User: The target is the large ribosomal RNA subunit accumulation protein YceD from Sutterellaceae.

Target sequence: MSAVQIDVFRLSKERGTASGKFTAAELPLLAGHDGQFTEGQVEWSATGTEGRKHLAGAILRIEGKLIGSCCRCGDPLTVDVHLKTSFLFTKTESEADSMPISEDGEDEVVVGSSHFDVANWVQEELLLKLPLYPAHDVCKAPELPTDEEEELEDARPNPFAVLSSLKKH

Starting nanobody, numbered sequentially: QVQLVESGGGLVQAGGTLKLSCAASGSISLFDLMAWYRQAPGKQRELVASITSADDIEYADSVKGRFTISKDNAENTLYLRMNSLKPEDTAVYYCKAVRIRRGVVYEYWGQGTQVTVSS

The predicted pose of the binder on its target:
């Protein structure tokens, strides 16, 4: 399967909009996020802009739903994605490294390409902008044995609670 | 490079005829679909007519029998012939071109041309 690629310089000049979809499986770096997003999908669109400072530009929009694990309870968690980021594209890394941070703070500066990897672009933006420790607003605490819970639940050991064992030693 | 420039709009009396043109800066044979859209004040942009690279044509119900979409690959121009115009046809008319390439949908819009139909 060929990588999804676009020419961001042409897109900027033509003021076109490129769009497509990715499943979470097509964005494998998301599994390494603390939310462990392995299911769901996002739609992406990139609209070419005039840019500035003689640099090509585009606005990246990412919309969708990602399904991972709640950092508090471990149960499935759905995160809604609604991102909009303005980008400027340089032709070389030394240009990008020498660019000042945008004076108004609105633009991200990256090295562009005529074969710009869209999956990598979307993944990096998601990893930067998703909640660092996603969790339900209200969820159950992990079940751990306690002396104060003398009812039937205390008679049910969890032989696979490796994390609780590691915390104690 | 893709630029789309609409022309042929203007003021016309009800019952009149206009022909809109959308000149492309490149070959229109590369597009999988071209279309006309319109946007009246205070309304959402709506599809008027579309034509595919296979010459499949669709019209909005409100314009069927009155409007005709066509293209000329040699002139790289999309057309909309509008007959029996009504005040309800008053809008900015936009040209759209779509190219699908390697799993990516590319969309291009023109700047629009105003059509005003007086009663």
């Amino acid at each position: 399967m060929s990588a999804v690629q676009i020419d961001v310089f042409r897109l900027s000049k033509e003021r076109g909009t490129a769009s497509g979809k990715f499943t979470a499986a097509e964005l494998p770096l998301l599994a390494g996020h603390d939310g462990q997003f392995t299911e769901g999908q996002v739609e992406w669109s990139a609209t070419g802009t005039e840019g500035r400072k003689h640099l090509a530009g585009a606005i990246l929009r990412i919309e969708g739903k990602l399904i991972g694990s709640c950092c508090r309870c471990g149960d499935p968690l759905t995160v809604d994605v609604h991102l909009k980021t303005s980008f400027l594209f340089t032709k070389t890394e030394s240009e990008a490294d020498s660019m000042p941070i945008s004076e108004d703070g609105e633009d991200e500066v990256v090295v562009g390409s005529s074969h710009f990897d869209v999956a990598n672009w979307v993944q990096e933006e998601l990893l930067l902008k998703l909640p660092l420790y996603p969790a339900h607003d209200v969820c159950k605490a992990p079940e751990l044995p306690t002396d104060e819970e003398e009812e039937l639940e205390d008679a049910r050991p969890n032989p696979f609670a490796v994390l609780s064992s590691l915390k104690k030693h | 490079q893709v630029q789309l420039v609409e022309s042929g709009g203007g003021l016309v009396q009800a019952g009149g005829t206009l022909k809109l043109s959308c000149a492309a800066s490149g070959s229109i044979s590369l597009f999988d679909l071209m279309a006309w859209y319109r946007q009246a004040p205070g309304k959402q942009r709506e599809l008027v007519a579309s034509i595919t690279s296979a010459d499949d044509i669709e019209y909005a119900d409100s314009v069927k029998g009155r409007f005709t979409i066509s293209k000329d690959n040699a002139e790289n121009t999309l057309y909309l012939r509008m007959n029996s115009l009504k005040p309800e046809d008053t809008a900015v008319y936009y040209c759209k071109a779509v190219r699908i390439r390697r799993g990516v949908v590319y969309e291009y819009w023109g700047q629009g041309t105003q059509v005003t139909v007086s009663s």

All structures and effects on binding here are a prediction model's presumably sensible guesses, not measurements.

How does a binder mutant with G103→S, V105→Y and E107→S in CDR3 fare?

Reply: It underperforms the starting design in silico, so the start remains the baseline. There, binder V105 and E107 form backbone-to-backbone hydrogen bonds with target S19 and T17, as neighboring strands do, and binder G103 grazes target S19. The mutant cannot be placed reliably on the target. Its new side chains may support that pairing less well, but their effects cannot be separated.

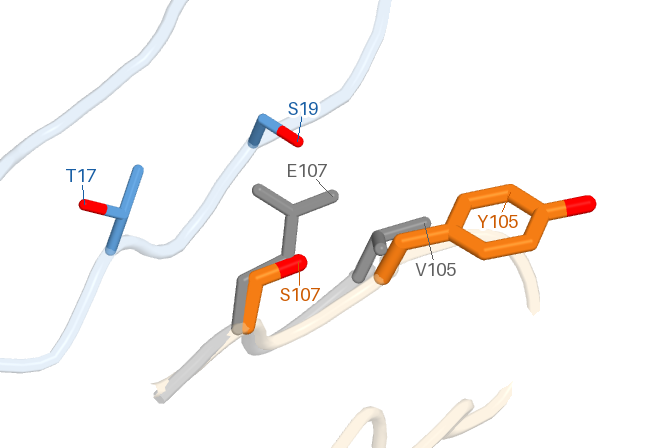
V105→Y and E107→S are laid onto the baseline pose near target T17 and S19, with old side chains gray, new ones orange and target residues blue. Each close-up shows one of several predicted models, with close polar atoms joined by dashes; only those that persist from model to model count as bonds in the text.

User: What about R101→H, E107→R and Y108→W in the same loop?

Reply: Predicted binding is sharply reduced. In the baseline, binder R101 has no consistent contact, E107 pairs with target T17, and Y108 hydrogen-bonds to target E14 while resting against E14 and G16. No dependable pose emerges for the mutant. The charge reversal at 107 could contribute, though it comes with two other replacements.

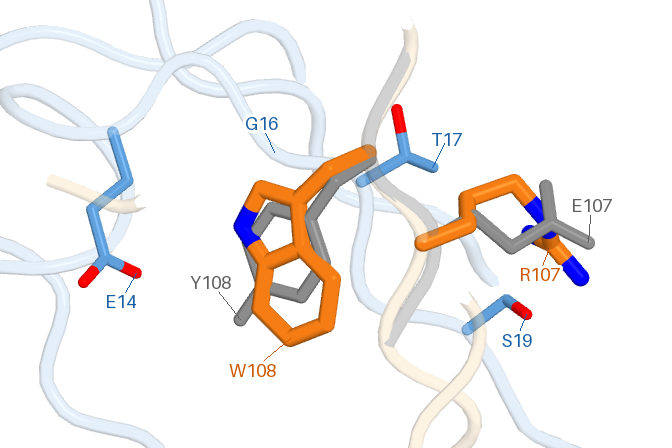
E107→R and Y108→W are overlaid on the baseline pose beside target E14, G16, T17 and S19.

User: And V105→T, Y106→K and Y108→D?

Reply: The calculation strongly disfavors this mutant. Binder Y106 normally lies against target I6 and A18, and Y108 against target E14 and G16. The new contacts are uncertain, but lysine would bring a charge to a nonpolar patch, and aspartate might repel target E14. Threonine at 105 could in principle keep the backbone bond to target S19.

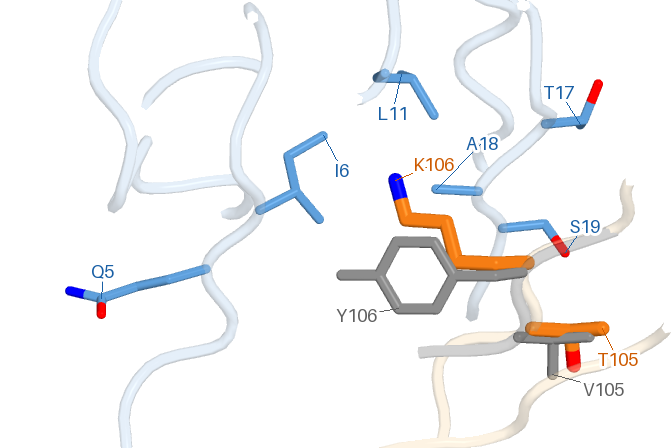
Y106→K and V105→T appear on the baseline pose with target Q5, I6, L11, T17, A18 and S19.

User: How do G103→N, E107→P and Y108→H do together?

Reply: They underperform by a wide margin in silico, leaving no trustworthy placement. Proline lacks a backbone amide hydrogen and fits poorly within a strand, so it may disrupt the pairing of binder 107 with target T17. Histidine offers target E14 and G16 a smaller ring than tyrosine does, and asparagine replaces a glycine that only brushes target S19. Any of the three could contribute.

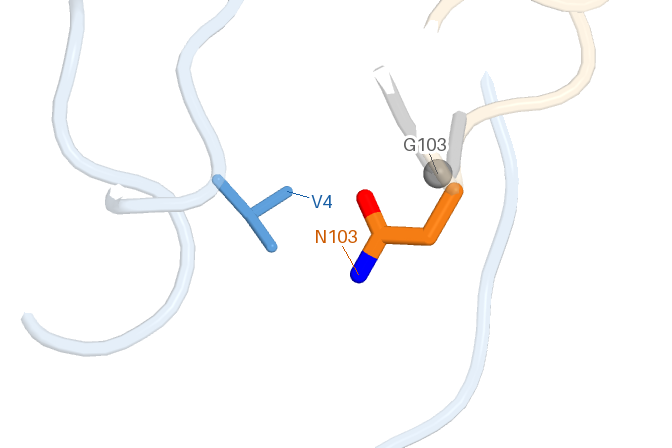
G103→N is superimposed on the baseline pose near target V4.

User: What happens with two serines, Y106→S and E107→S?

Reply: The mutant is far inferior by the score, and its position on the target is unresolved. Serine is probably too small and polar to cover target I6 and A18 as the tyrosine ring does. The backbone bond from binder 107 to target T17 needs no particular side chain in principle, but that replacement may also carry a cost.

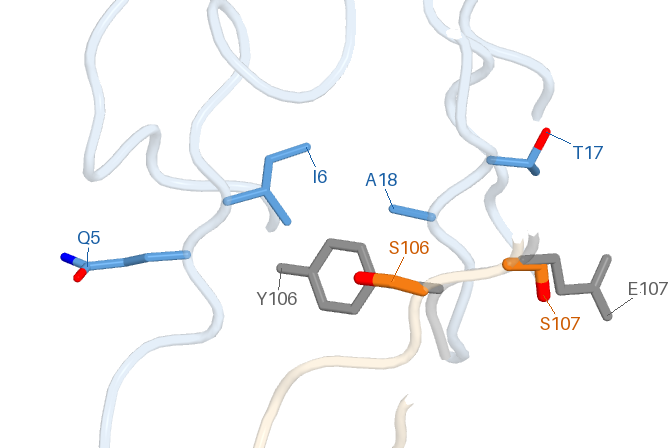
Y106→S and E107→S are drawn on the baseline pose with target Q5, I6, T17 and A18.

User: What do R102→N and G103→R do?

Reply: Predicted binding is improved, and this mutant becomes the baseline. Binder R102 has no lasting contact, whereas N102 lightly touches target V4. The larger change in contacts is at 103. Where glycine only grazes target S19, arginine rests against target V4, hydrogen-bonds to the backbone of target K21 and forms a salt bridge with target E26. That added reach plausibly explains the gain, although the binder also shifts on the target and neither replacement is tested alone.

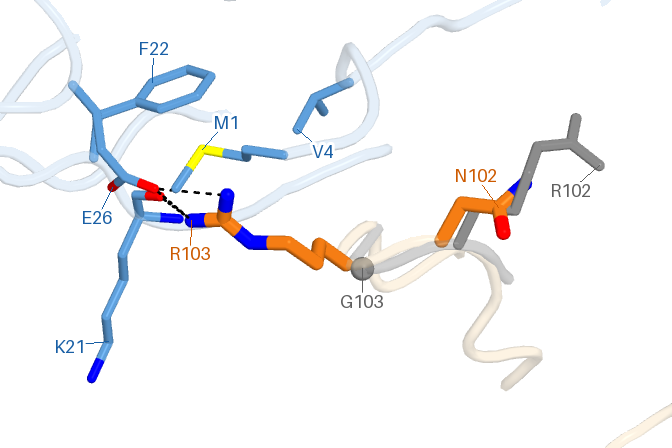
G103→R and R102→N are shown with target M1, V4, K21, F22 and E26.

User: From there, what about R103→P, V105→M and Y108→W?

Reply: This mutant outperforms the baseline in silico and takes its place, carrying N102 forward along with all three replacements. Binder P103 keeps the contact with target V4 but gives up arginine's bonds to target K21 and E26. Binder M105 retains the backbone bond to target S19. In the previous baseline, binder Y108 lies against target E14 and G16 without a hydrogen bond, while W108 hydrogen-bonds to E14 and still covers G16.

Proline may stiffen the loop in a useful shape, and tryptophan's ring NH suits a glutamate partner. The pose moves again, however, and no single replacement can take the credit. Y108→W also appears in the disfavored mutant with R101→H and E107→R, a reminder that a combined result says little about each part.

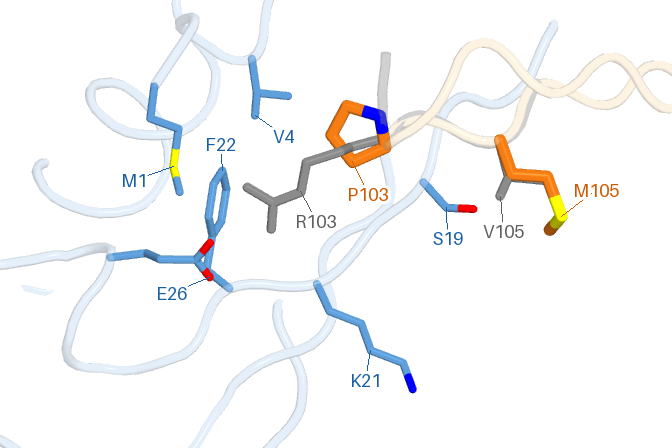
R103→P and V105→M are shown with target M1, V4, S19, K21, F22 and E26.

User: How does V104→Y with E107→D compare?

Reply: It is heavily disfavored by the calculation. Binder V104 sits against target I6, A18 and W44, a nonpolar cluster where tyrosine may be too bulky. Binder E107 both pairs with and leans on target T17, and aspartate is shorter and less suited to strands despite having the same charge. With no reliable pose for the mutant, both explanations are inferences.

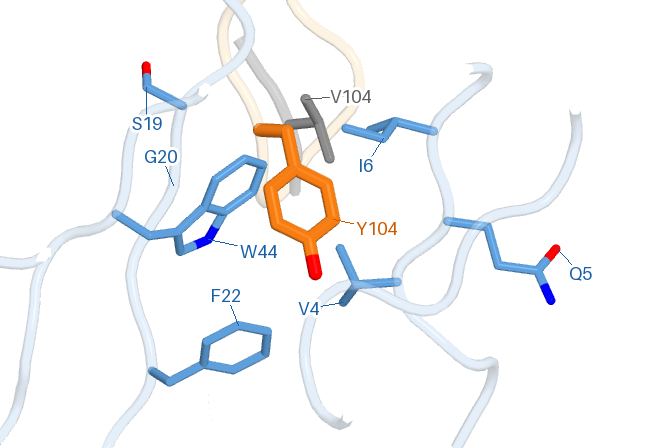
V104→Y is laid onto the baseline pose among target V4, Q5, I6, S19, G20, F22 and W44.

User: And Y106→N with W108→F?

Reply: Predicted binding drops steeply, and the model cannot settle on an arrangement. Asparagine would put a small polar group where binder Y106 covers target I6 and A18. Phenylalanine keeps a ring at 108 that could lie over target G16, but it has no side-chain donor to replace tryptophan's hydrogen bond to target E14.

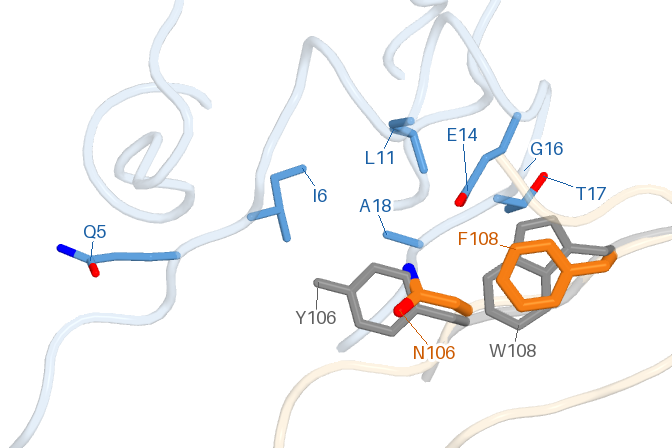
Y106→N and W108→F are overlaid on the baseline pose with target Q5, I6, L11, E14, G16, T17 and A18.

User: What is the effect of M105→L and W108→N?

Reply: By the score, this mutant is much inferior to the baseline. Binder L105 makes the same backbone bond to target S19 as methionine. Binder N108, however, only skims target E14 and G16, losing tryptophan's hydrogen bond and close fit. That points to 108 as the likelier cause, since glycine leaves exposed backbone that a broad ring covers well. A cost from leucine cannot be excluded.

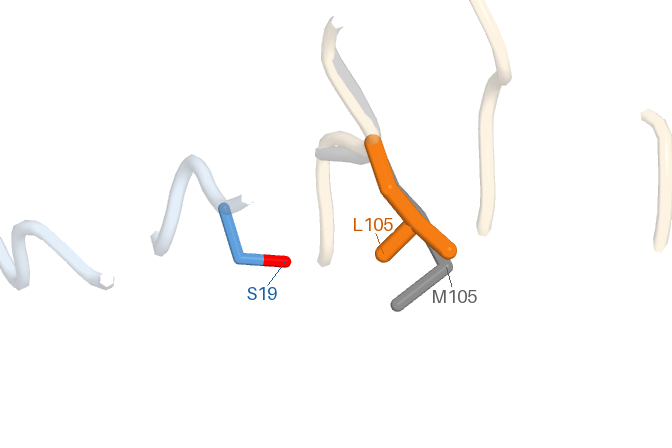
M105→L is shown beside target S19.

User: What about two leucines, Y106→L and E107→L?

Reply: The pair greatly underperforms in silico, and its contacts cannot be assigned with confidence. Leucine at 106 is nonpolar, like target I6 and A18, but may not reproduce the flat surface that tyrosine presents to them. At 107 it removes a charge and changes the side chain resting on target T17. Hydrophobic character at these two positions does not appear to be enough.

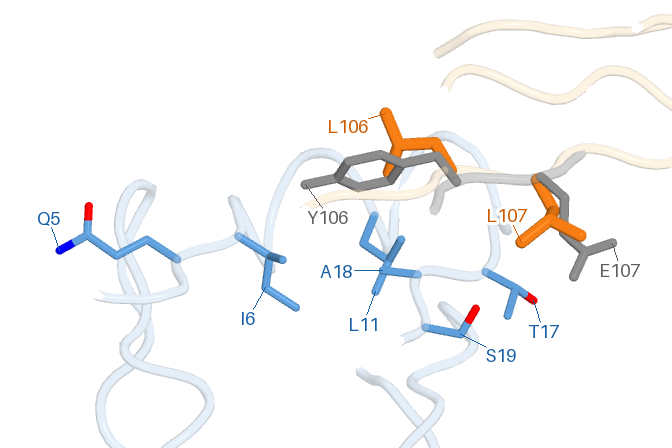
Y106→L and E107→L appear on the baseline pose with target Q5, I6, L11, T17, A18 and S19.

User: How does the binder respond to V104→A and E107→Q?

Reply: Its predicted binding is greatly reduced, with no credible pose. Alanine would fill less of the space that binder V104 occupies against target I6, A18 and W44, and it favors a strand less than valine does. Glutamine keeps roughly the shape of binder E107 beside target T17 but drops the charge. Lost nonpolar contact is a reasonable guess, though the charge may matter too.

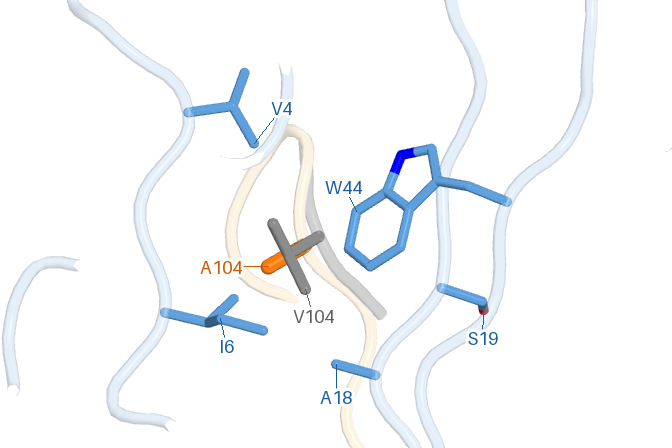
V104→A is drawn on the baseline pose with target V4, I6, A18, S19 and W44.

User: What if P103→G and W108→Y restore two starting residues?

Reply: The calculation disfavors that by a large margin. Binder G103 loses proline's contact with target V4 and merely brushes target S19 and G20. Binder Y108 still hydrogen-bonds to target E14 and lies against E14 and G16, so the contacts show no obvious loss there. The missing V4 contact and a more flexible loop may be responsible, but the two reversions are not separated.

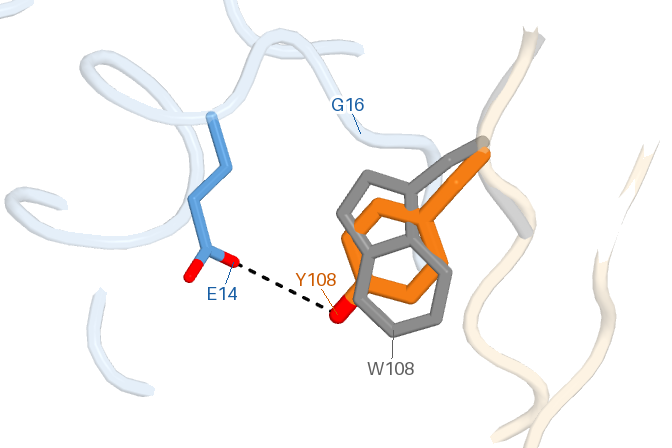
W108→Y is shown next to target E14 and G16.

User: And P103→E, V104→I and Y106→D?

Reply: This mutant falls far below the baseline by the score, and its placement is uncertain. The three original residues cover nonpolar parts of the target, with binder P103 on V4, binder V104 on I6, A18 and W44, and binder Y106 on I6 and A18. Two carboxylates probably suit that surface poorly. Isoleucine is a mild change from valine, and its own effect cannot be read in this company.

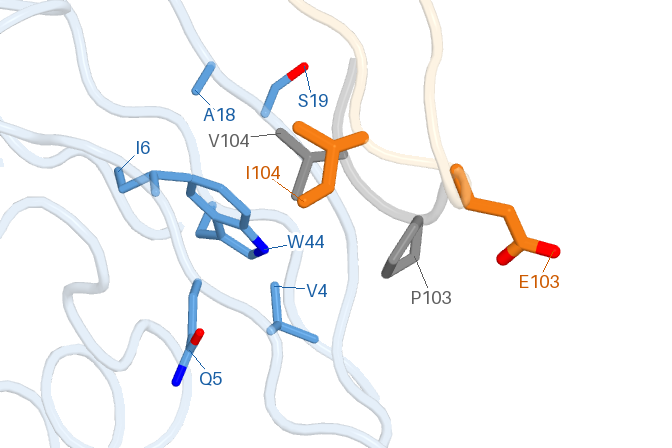
V104→I and P103→E are superimposed on the baseline pose with target V4, Q5, I6, A18, S19 and W44.

User: What comes of V104→N and Y106→Q?

Reply: Predicted binding is again much reduced, and no convincing complex forms in the model. Binder V104 and Y106 jointly cover target I6 and A18, with V104 also reaching target W44. Polar amides there would have to shed water while probably finding few hydrogen-bond partners in return.

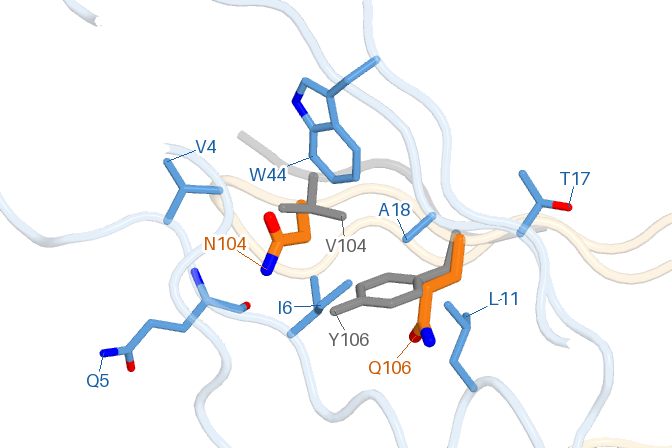
V104→N and Y106→Q are laid onto the baseline pose near target V4, Q5, I6, L11, T17, A18 and W44.

User: How about M105→S, E107→L and W108→T?

Reply: The mutant substantially underperforms in silico and has no well-defined pose. In the baseline, binder M105 and E107 pair with target S19 and T17, and the new side chains might support that pairing less well. Threonine at 108 is probably too short to cover target G16 and reach target E14 as tryptophan does.

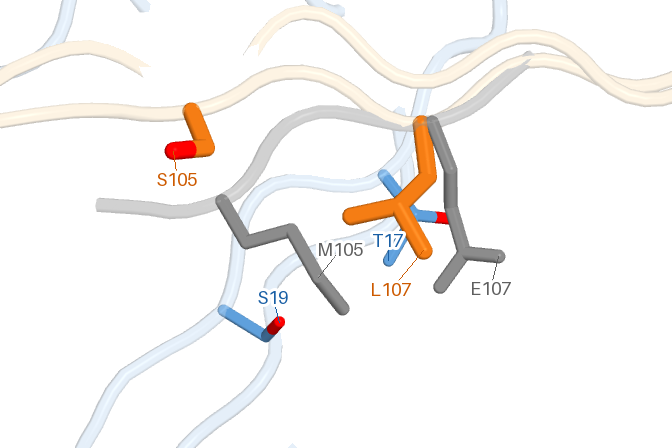
M105→S and E107→L are overlaid on the baseline pose beside target T17 and S19.

User: Which design is best overall, and what does this target want from a binder?

Reply: The best design carries R102→N, G103→P, V105→M and Y108→W relative to the start. It is far superior to the starting design by the score, and its predicted interface is moderately confident.

Final sequence: QVQLVESGGGLVQAGGTLKLSCAASGSISLFDLMAWYRQAPGKQRELVASITSADDIEYADSVKGRFTISKDNAENTLYLRMNSLKPEDTAVYYCKAVRIRNPVMYEWWGQGTQVTVSS

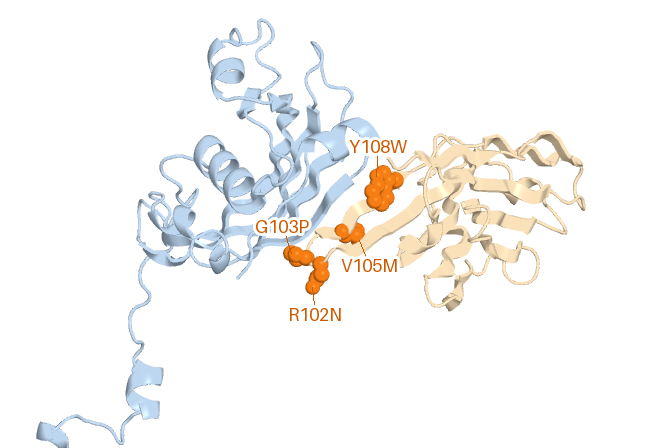
The whole final complex is shown with the target pale blue, the binder pale orange and the side chains that differ from the start as orange spheres.

The predictions favor a CDR3 that runs alongside the target's strand, with binder 105 and 107 making backbone bonds to target S19 and T17. Valine, methionine and leucine all keep the bond at 105. Glutamate is the safest choice at 107, since every mutant that replaces it is disfavored, though always with other changes present.

For the nonpolar patch of target I6, A18 and W44, the favored binder residues are a compact valine at 104 and an aromatic tyrosine at 106. On one side, binder 103 does well with a side chain that meets target V4, such as proline or arginine. On the other, binder 108 is best served by a large ring that covers target G16 and donates a hydrogen bond to target E14, as tryptophan does. Binder framework residues Q1 and V2 add contacts around target K13 and E14.

Because every mutant combines replacements, these preferences are inferences. The predictions argue against small polar or charged residues at 104, 106 and 108, a marked change in size at 104, proline within the paired stretch, and a return to glycine at 103.